Interviewer: A lysine sits midway along a helix of the target, offering both a long hydrocarbon stem and a charged tip. The target is a DUF1904 family protein from Aerococcaceae, with this sequence: MILVPQLIFKGVKAEEVAQLSASLPTELSRLTDTPEDYFTFELVTSLFFNQGNQVAMYPLIEIKQFNRGLTVEQAMAKLIQAAICELGYQECEVYFTHIDKENYYE

The starting design is a 75-residue minibinder: NELLDRLAEAIERGDKEEAEEFFREIERDIEENGGMSAEERRRLRRLMVSFLITFLDEEANRIVDSVSRALRAAQ

Predicted structure:
Amino acid sequence: MILVPQLIFKGVKAEEVAQLSASLPTELSRLTDTPEDYFTFELVTSLFFNQGNQVAMYPLIEIKQFNRGLTVEQAMAKLIQAAICELGYQECEVYFTHIDKENYYE
Amino acid sequence: NELLDRLAEAIERGDKEEAEEFFREIERDIEENGGMSAEERRRLRRLMVSFLITFLDEEANRIVDSVSRALRAAQ
Repeated sequence: MILVPQLIFKGVKAEEVAQLSASLPTELSRLTDTPEDYFTFELVTSLFFNQGNQVAMYPLIEIKQFNRGLTVEQAMAKLIQAAICELGYQECEVYFTHIDKENYYE
Repeated sequence: NELLDRLAEAIERGDKEEAEEFFREIERDIEENGGMSAEERRRLRRLMVSFLITFLDEEANRIVDSVSRALRAAQ
């Protein structure tokens, strides 16, 4: 079973990730030509600090996947940013971590 | 918003060039007159996604990225 792309969320709430896990796969699947059930959604609860103080974090999403090329990955980022904005956030940072296929064992 | 309505119609018709013109017009409007309401921003972002899904190429990404940067700068 292939469990990529992995979407890893920081700076959002658990109920928001649950909501996104119900809505995003349809559009991500169409954009990537990848089955909906390949997409996994993980929340990482984190504390953020700046200059000695705990601070609020903006939404930060890491996507771990095989390299899909710049055109597709830029569109994935825009889709995720749009979905986060719909939740009421003003900004959302997205970055990709490419899995080396030779190091992935299914 | 009349520009967003026109953009939506162009995307629905599959008219890439017309949609690109409206995106550039929206970008200029944001830069000259400030940002958009929260509702307008959400709608614009959805239109960006619809446009990218429909045309998915380097040029479409560049235009959407340019408008996205203008939106962020205006916030």

How do they meet?

Designer: The binder's third and fourth helices lie around that lysine, target Lys78. All the structures and outcomes here are computed predictions, and none has been measured in an experiment.

Interviewer: How does L56S/E58H/D65W fare?

Designer: Binder loop residue Leu56 rests on target Thr71, while Glu58 and Asp65, in the fourth helix, graze target Thr71 and Lys78 respectively. The mutant ranks far worse than the start and has no reliable placement. Losing leucine's nonpolar bulk may contribute, but the replacements can't be separated.

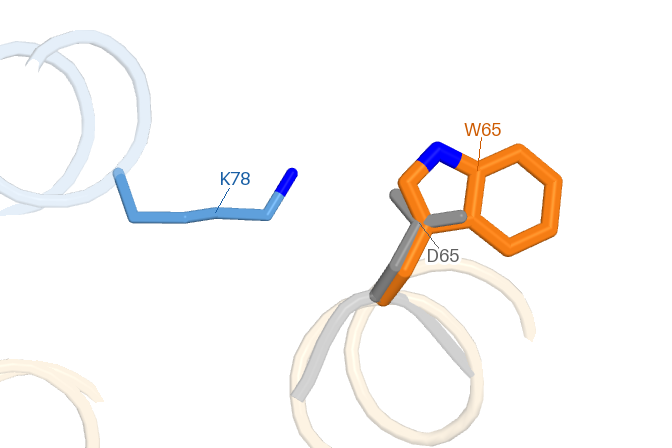
D65W beside target Lys78, with the mutant overlaid on the earlier pose, the old side chain gray, the new one orange and the target blue. These views use one predicted model apiece and draw its polar contacts as dashes; the text goes by what most predictions agree on, which may be fewer bonds.

Interviewer: What about N61R?

Designer: Asn61, in the binder's fourth helix, hydrogen-bonds to the backbone of target Thr71 and touches Gln74. The ranking hardly moves, so the start stays. Arginine lies along target Leu70, Thr71 and Gln74, with a backbone hydrogen bond to the last, perhaps an even trade.

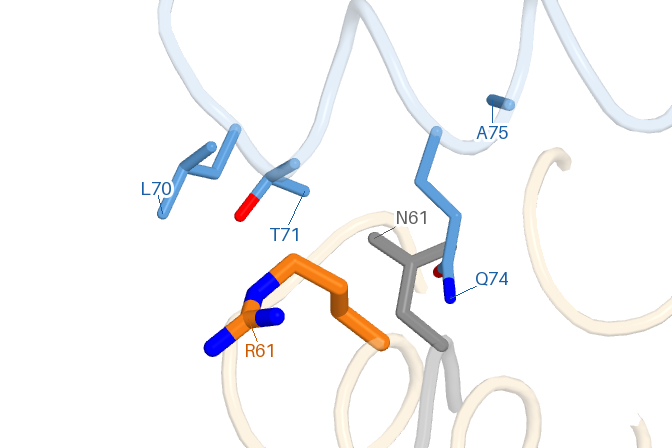
N61R with target Leu70, Thr71, Gln74 and Ala75.

Interviewer: And V49M?

Designer: Val49, in the binder's third helix, contacts target Leu79. This mutant ranks far better and becomes the running best. Methionine spans target Lys78, Leu79 and Ala82, so its longer, flexible chain probably fills nonpolar space that valine cannot reach.

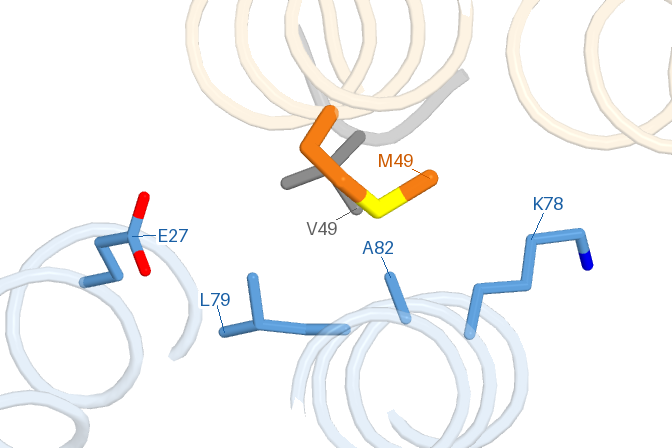
V49M with target Glu27, Lys78, Leu79 and Ala82.

Interviewer: With that kept, what does V64K do?

Designer: Val64, in the binder's fourth helix, leans against target Lys78. Lysine ranks far worse, and the complex becomes uncertain. It plausibly gives up a nonpolar contact while bringing like charges together.

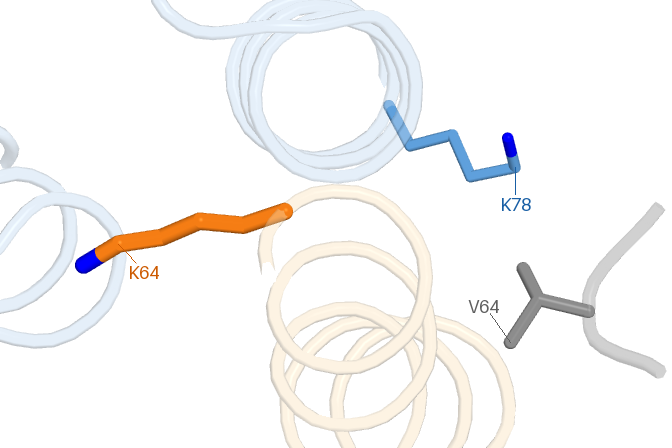
V64K overlaid on the earlier pose, beside target Lys78.

Interviewer: How about I53T/L56F/D57E?

Designer: Ile53, in the binder's third helix, touches target Glu27 and Arg30. In the binder's loop, Leu56 now meets target Thr71, Val72 and Ala75, and Asp57 brushes that threonine. The combination ranks far worse, without a dependable pose. A smaller, polar residue at 53 or a rigid ring at 56 could spoil the fit.

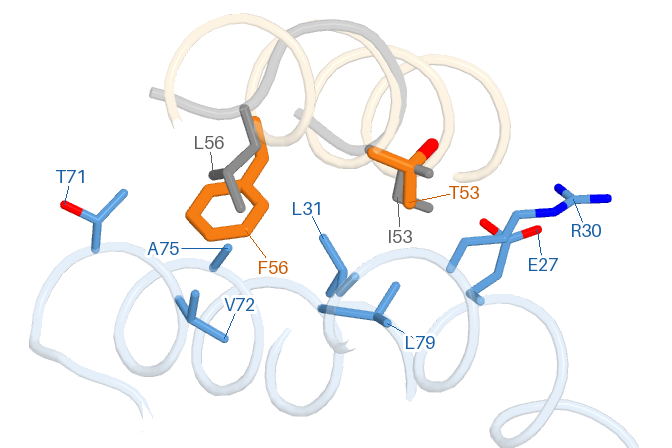
L56F and I53T among target Glu27, Arg30, Leu31, Thr71, Val72, Ala75 and Leu79.

Interviewer: And M49Y/I53T/D65L?

Designer: Binder Met49 covers target Lys78, Leu79 and Ala82, binder Ile53 meets target Glu27 and Arg30, and binder Asp65 now forms a salt bridge with Lys78. This ranks far worse than the running best, with no clear docking. Leucine cannot keep the bridge, and tyrosine may be too bulky, though neither is isolated.

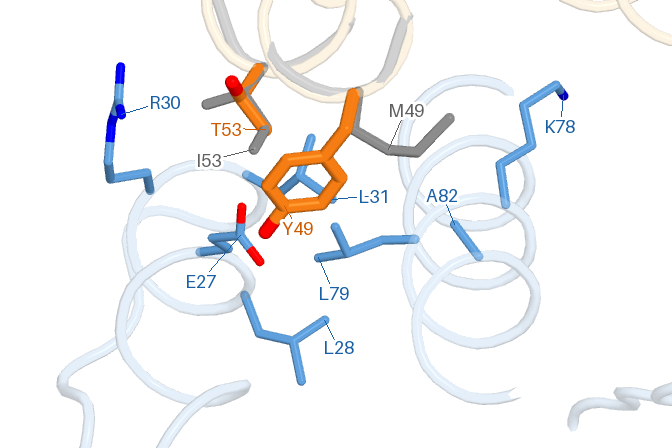
M49Y and I53T overlaid on the earlier pose, near target Glu27, Arg30, Lys78, Leu79 and Ala82.

Interviewer: What happens with R42K/D57S/S68M?

Designer: Arg42, in the binder's third helix, only skims target Glu86, as binder Asp57 does target Thr71. Ser68, in the fourth helix, has no lasting contact. The mutant ranks better, and all three replacements carry forward. Lys42 settles against Glu86, while Ser57 stays marginal and Met68 finds no steady partner. These small contact changes don't really explain the gain.

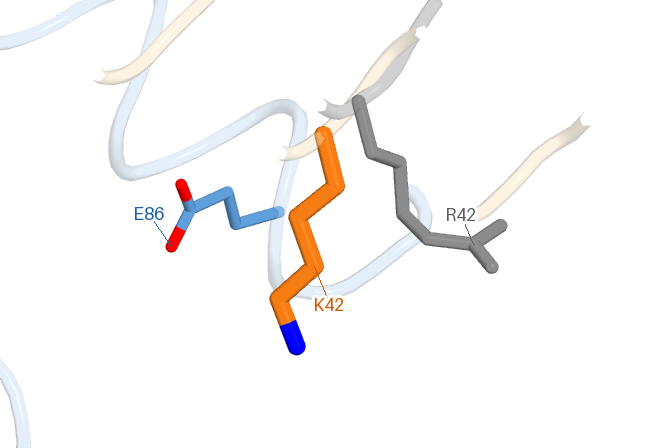
R42K beside target Glu86.

Interviewer: From there, R46K/I53A?

Designer: Arg46, in the binder's third helix, makes a salt bridge with target Glu86, and binder Ile53 lies on target Glu27 and Arg30. The pair ranks far worse. Lys46 has no stable contact despite keeping the charge, and Ala53 retains only Arg30. Either loss could be responsible.

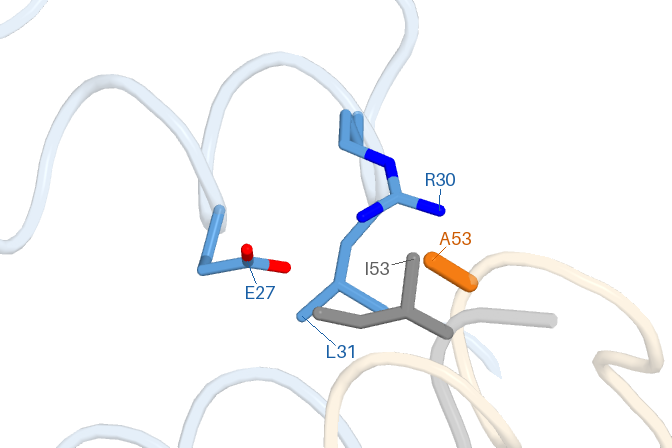
I53A with target Glu27, Arg30 and Leu31.

Interviewer: What of R46L/L52F?

Designer: Binder Arg46 pairs with target Glu86, and Leu52, on the same binder helix, sits against target Ala75 and Lys78. The result ranks far worse, and its position on the target is unresolved. Leucine cannot form the salt bridge, and phenylalanine may crowd the target helix.

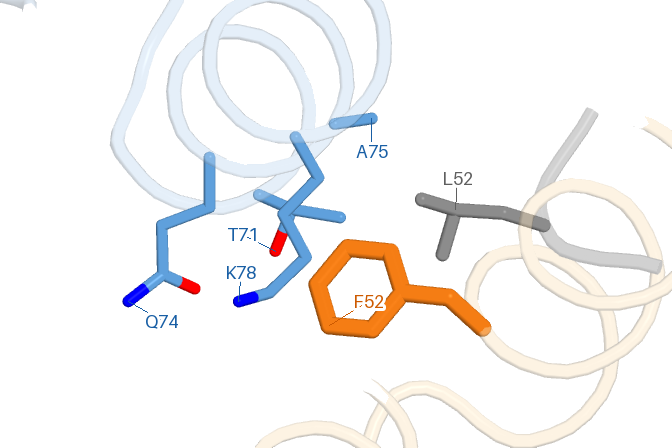
L52F with target Thr71, Gln74, Ala75 and Lys78.

Interviewer: And R45Y/N61V?

Designer: Arg45, in the binder's third helix, touches target Cys85. Binder Asn61 hydrogen-bonds to target Gln74, Lys78 and the Thr71 backbone. Ranking better, this mutant becomes the running best. Tyr45 lies across target Ala82, Cys85 and Glu86, and Val61 meets target Gln74 and Ala75. Broader nonpolar packing may outweigh the lost hydrogen bonds, which must compete with water, but neither replacement can take sole credit.

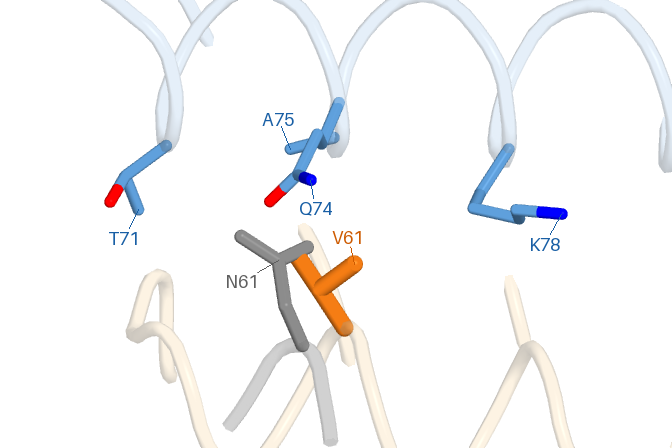
N61V with target Thr71, Gln74, Ala75 and Lys78.

Interviewer: How does V64F/D65S compare?

Designer: Binder Val64 and Asp65 both press on target Lys78, with Asp65 also pairing with its charge. The mutant ranks far worse. Phe64 reaches target Lys78 and Ala82, but Ser65 offers only a hydrogen bond, and binder Leu52 slips off target Lys78 and Leu79. The added reach apparently doesn't repay those losses.

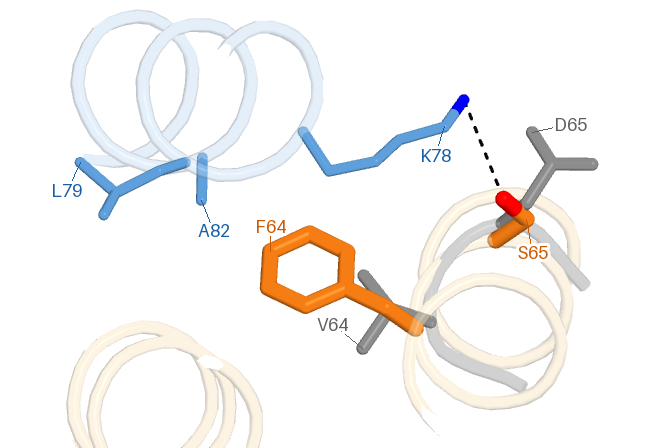
V64F and D65S with target Lys78, Leu79 and Ala82.

Interviewer: What about R46F/V64N/D65I?

Designer: Binder Arg46 bridges to target Glu86, while binder Val64 and Asp65 hold target Lys78. Together the replacements rank far worse, leaving no trustworthy pose. Removing the charged partners of Glu86 and Lys78 is a likely cause, and a polar residue at 64 may add to it.

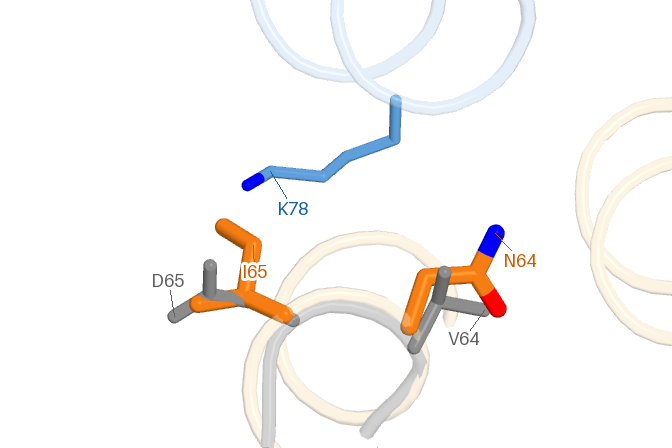
D65I and V64N overlaid on the earlier pose, beside target Lys78.

Interviewer: And R46Y alone?

Designer: This isolates the binder arginine paired with target Glu86. It ranks far worse. Tyrosine makes no steady contact, and binder Leu52 and Val64 lose some packing too. Since every mutant lacking Arg46 falls, even the one with lysine, arginine's reach and broad charged tip probably matter as well as its charge.

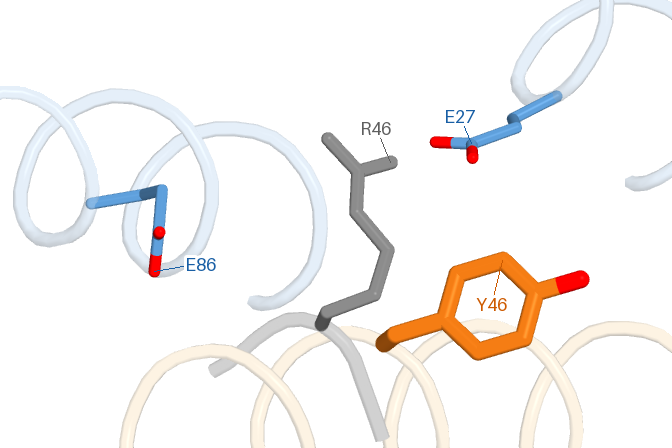
R46Y with target Glu27 and Glu86.

Interviewer: What does I53A do by itself?

Designer: Binder Ile53 now contacts target Glu27, Arg30 and Leu79. Alanine ranks about the same, so the running best keeps isoleucine. Ala53 touches only Glu27, but binder Thr54 gains a hydrogen bond to Arg30, possibly compensating. That points toward R46K as the trouble in R46K/I53A, although the background differs.

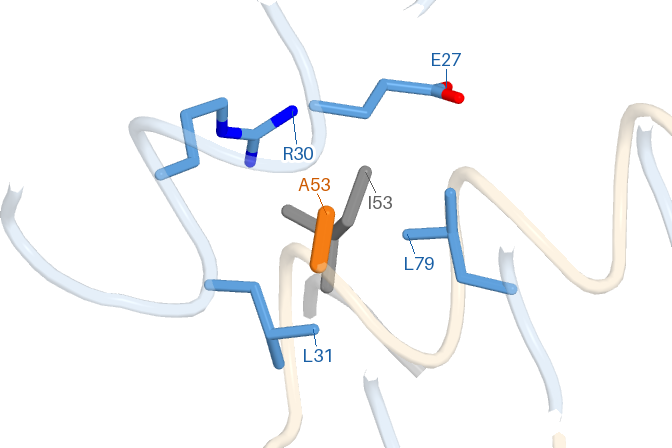
I53A with target Glu27, Arg30, Leu31 and Leu79.

Interviewer: How about L52E/D65Y?

Designer: Binder Leu52 nestles against target Lys78 and Leu79, and binder Asp65 pairs with that lysine. This one ranks far worse and cannot be placed with confidence. Burying a charge near Leu79 and giving up aspartate's salt bridge could each be costly.

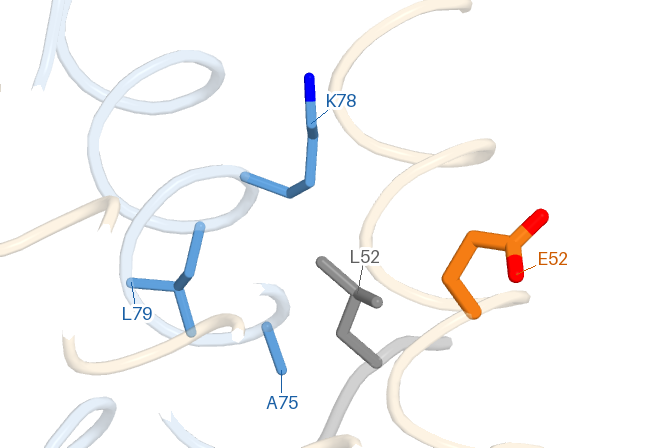
L52E overlaid on the earlier pose, with target Ala75, Lys78 and Leu79.

Interviewer: And L52F/L56M/D65N?

Designer: Binder Leu52 and Asp65 start with those same contacts, and binder Leu56 now rests on target Leu31. Again the mutant ranks far worse, with no settled arrangement. Asparagine keeps aspartate's shape without its charge, which may matter, but either leucine replacement could also disturb the fit.

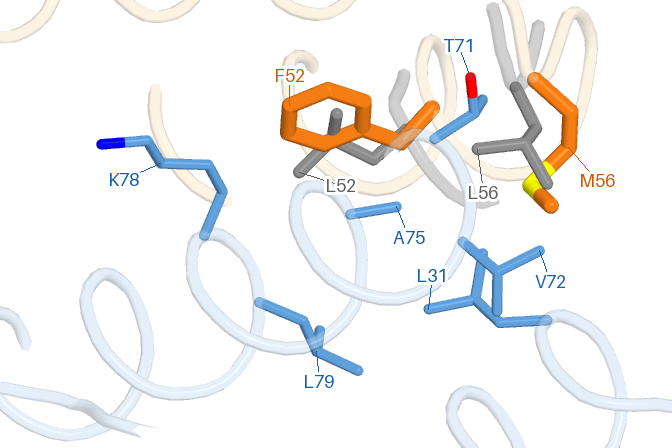
L52F and L56M with target Leu31, Thr71, Val72, Ala75, Lys78 and Leu79.

Interviewer: What happens with K42R/I53E?

Designer: Binder Lys42 touches target Glu86, and binder Ile53 meets target Glu27, Arg30 and Leu79. The pair ranks far worse. Arg42 keeps the Glu86 contact. Glu53 gains a salt bridge to Arg30, but sits close to negative Glu27 and nonpolar Leu79. Since alanine is tolerated there, the misplaced charge seems the likelier cause.

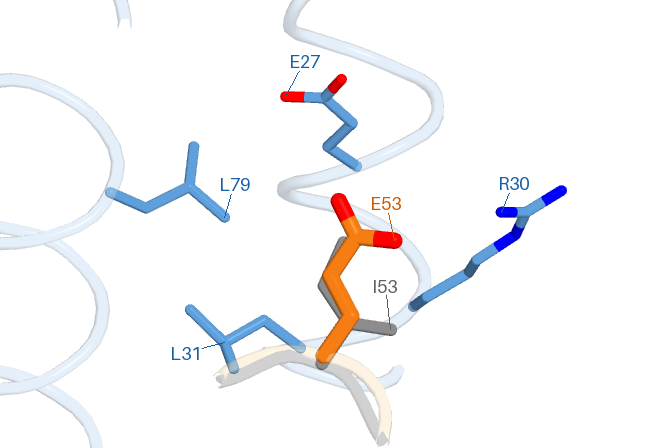
I53E with target Glu27, Arg30, Leu31 and Leu79.

Interviewer: Which design is best overall?

Designer: The one carrying R42K/R45Y/V49M/D57S/N61V/S68M ranks far better than the start and has a confidently predicted interface. Its sequence is: NELLDRLAEAIERGDKEEAEEFFREIERDIEENGGMSAEERKRLYRLMMSFLITFLSEEAVRIVDSVMRALRAAQ

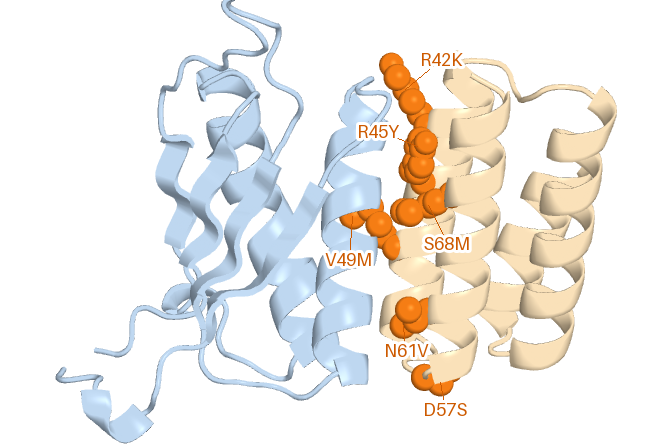
The whole final complex, with the target pale blue, the binder pale orange and side chains that differ from the start as orange spheres.

Interviewer: So what does this target want from a binder?

Designer: The predictions favor nonpolar cover along the target helix from Ala75 to Cys85, flanked by salt bridges. The clearest gain is flexible methionine at binder position 49, reaching target Leu79, Ala82 and Ala83. Binder Tyr45 and Val61, favored as a pair, extend that cover at either end. Binder Leu52 and Val64 enclose target Lys78, joined by Met68 in the final model, while binder Asp65 answers its charge and binder Arg46 pairs with target Glu86.

Single replacements support keeping Arg46 and avoiding lysine at 64. The case for Leu52, Leu56 and Asp65 rests only on combined ones. Position 53 accepts isoleucine or alanine, but an acid there looks unfavorable. Aromatic rings at 49, 52, 56 or 64 appear only in combinations that rank far worse, so the predictions favor nonaromatic, nonpolar side chains there, with the neighboring salt bridges intact.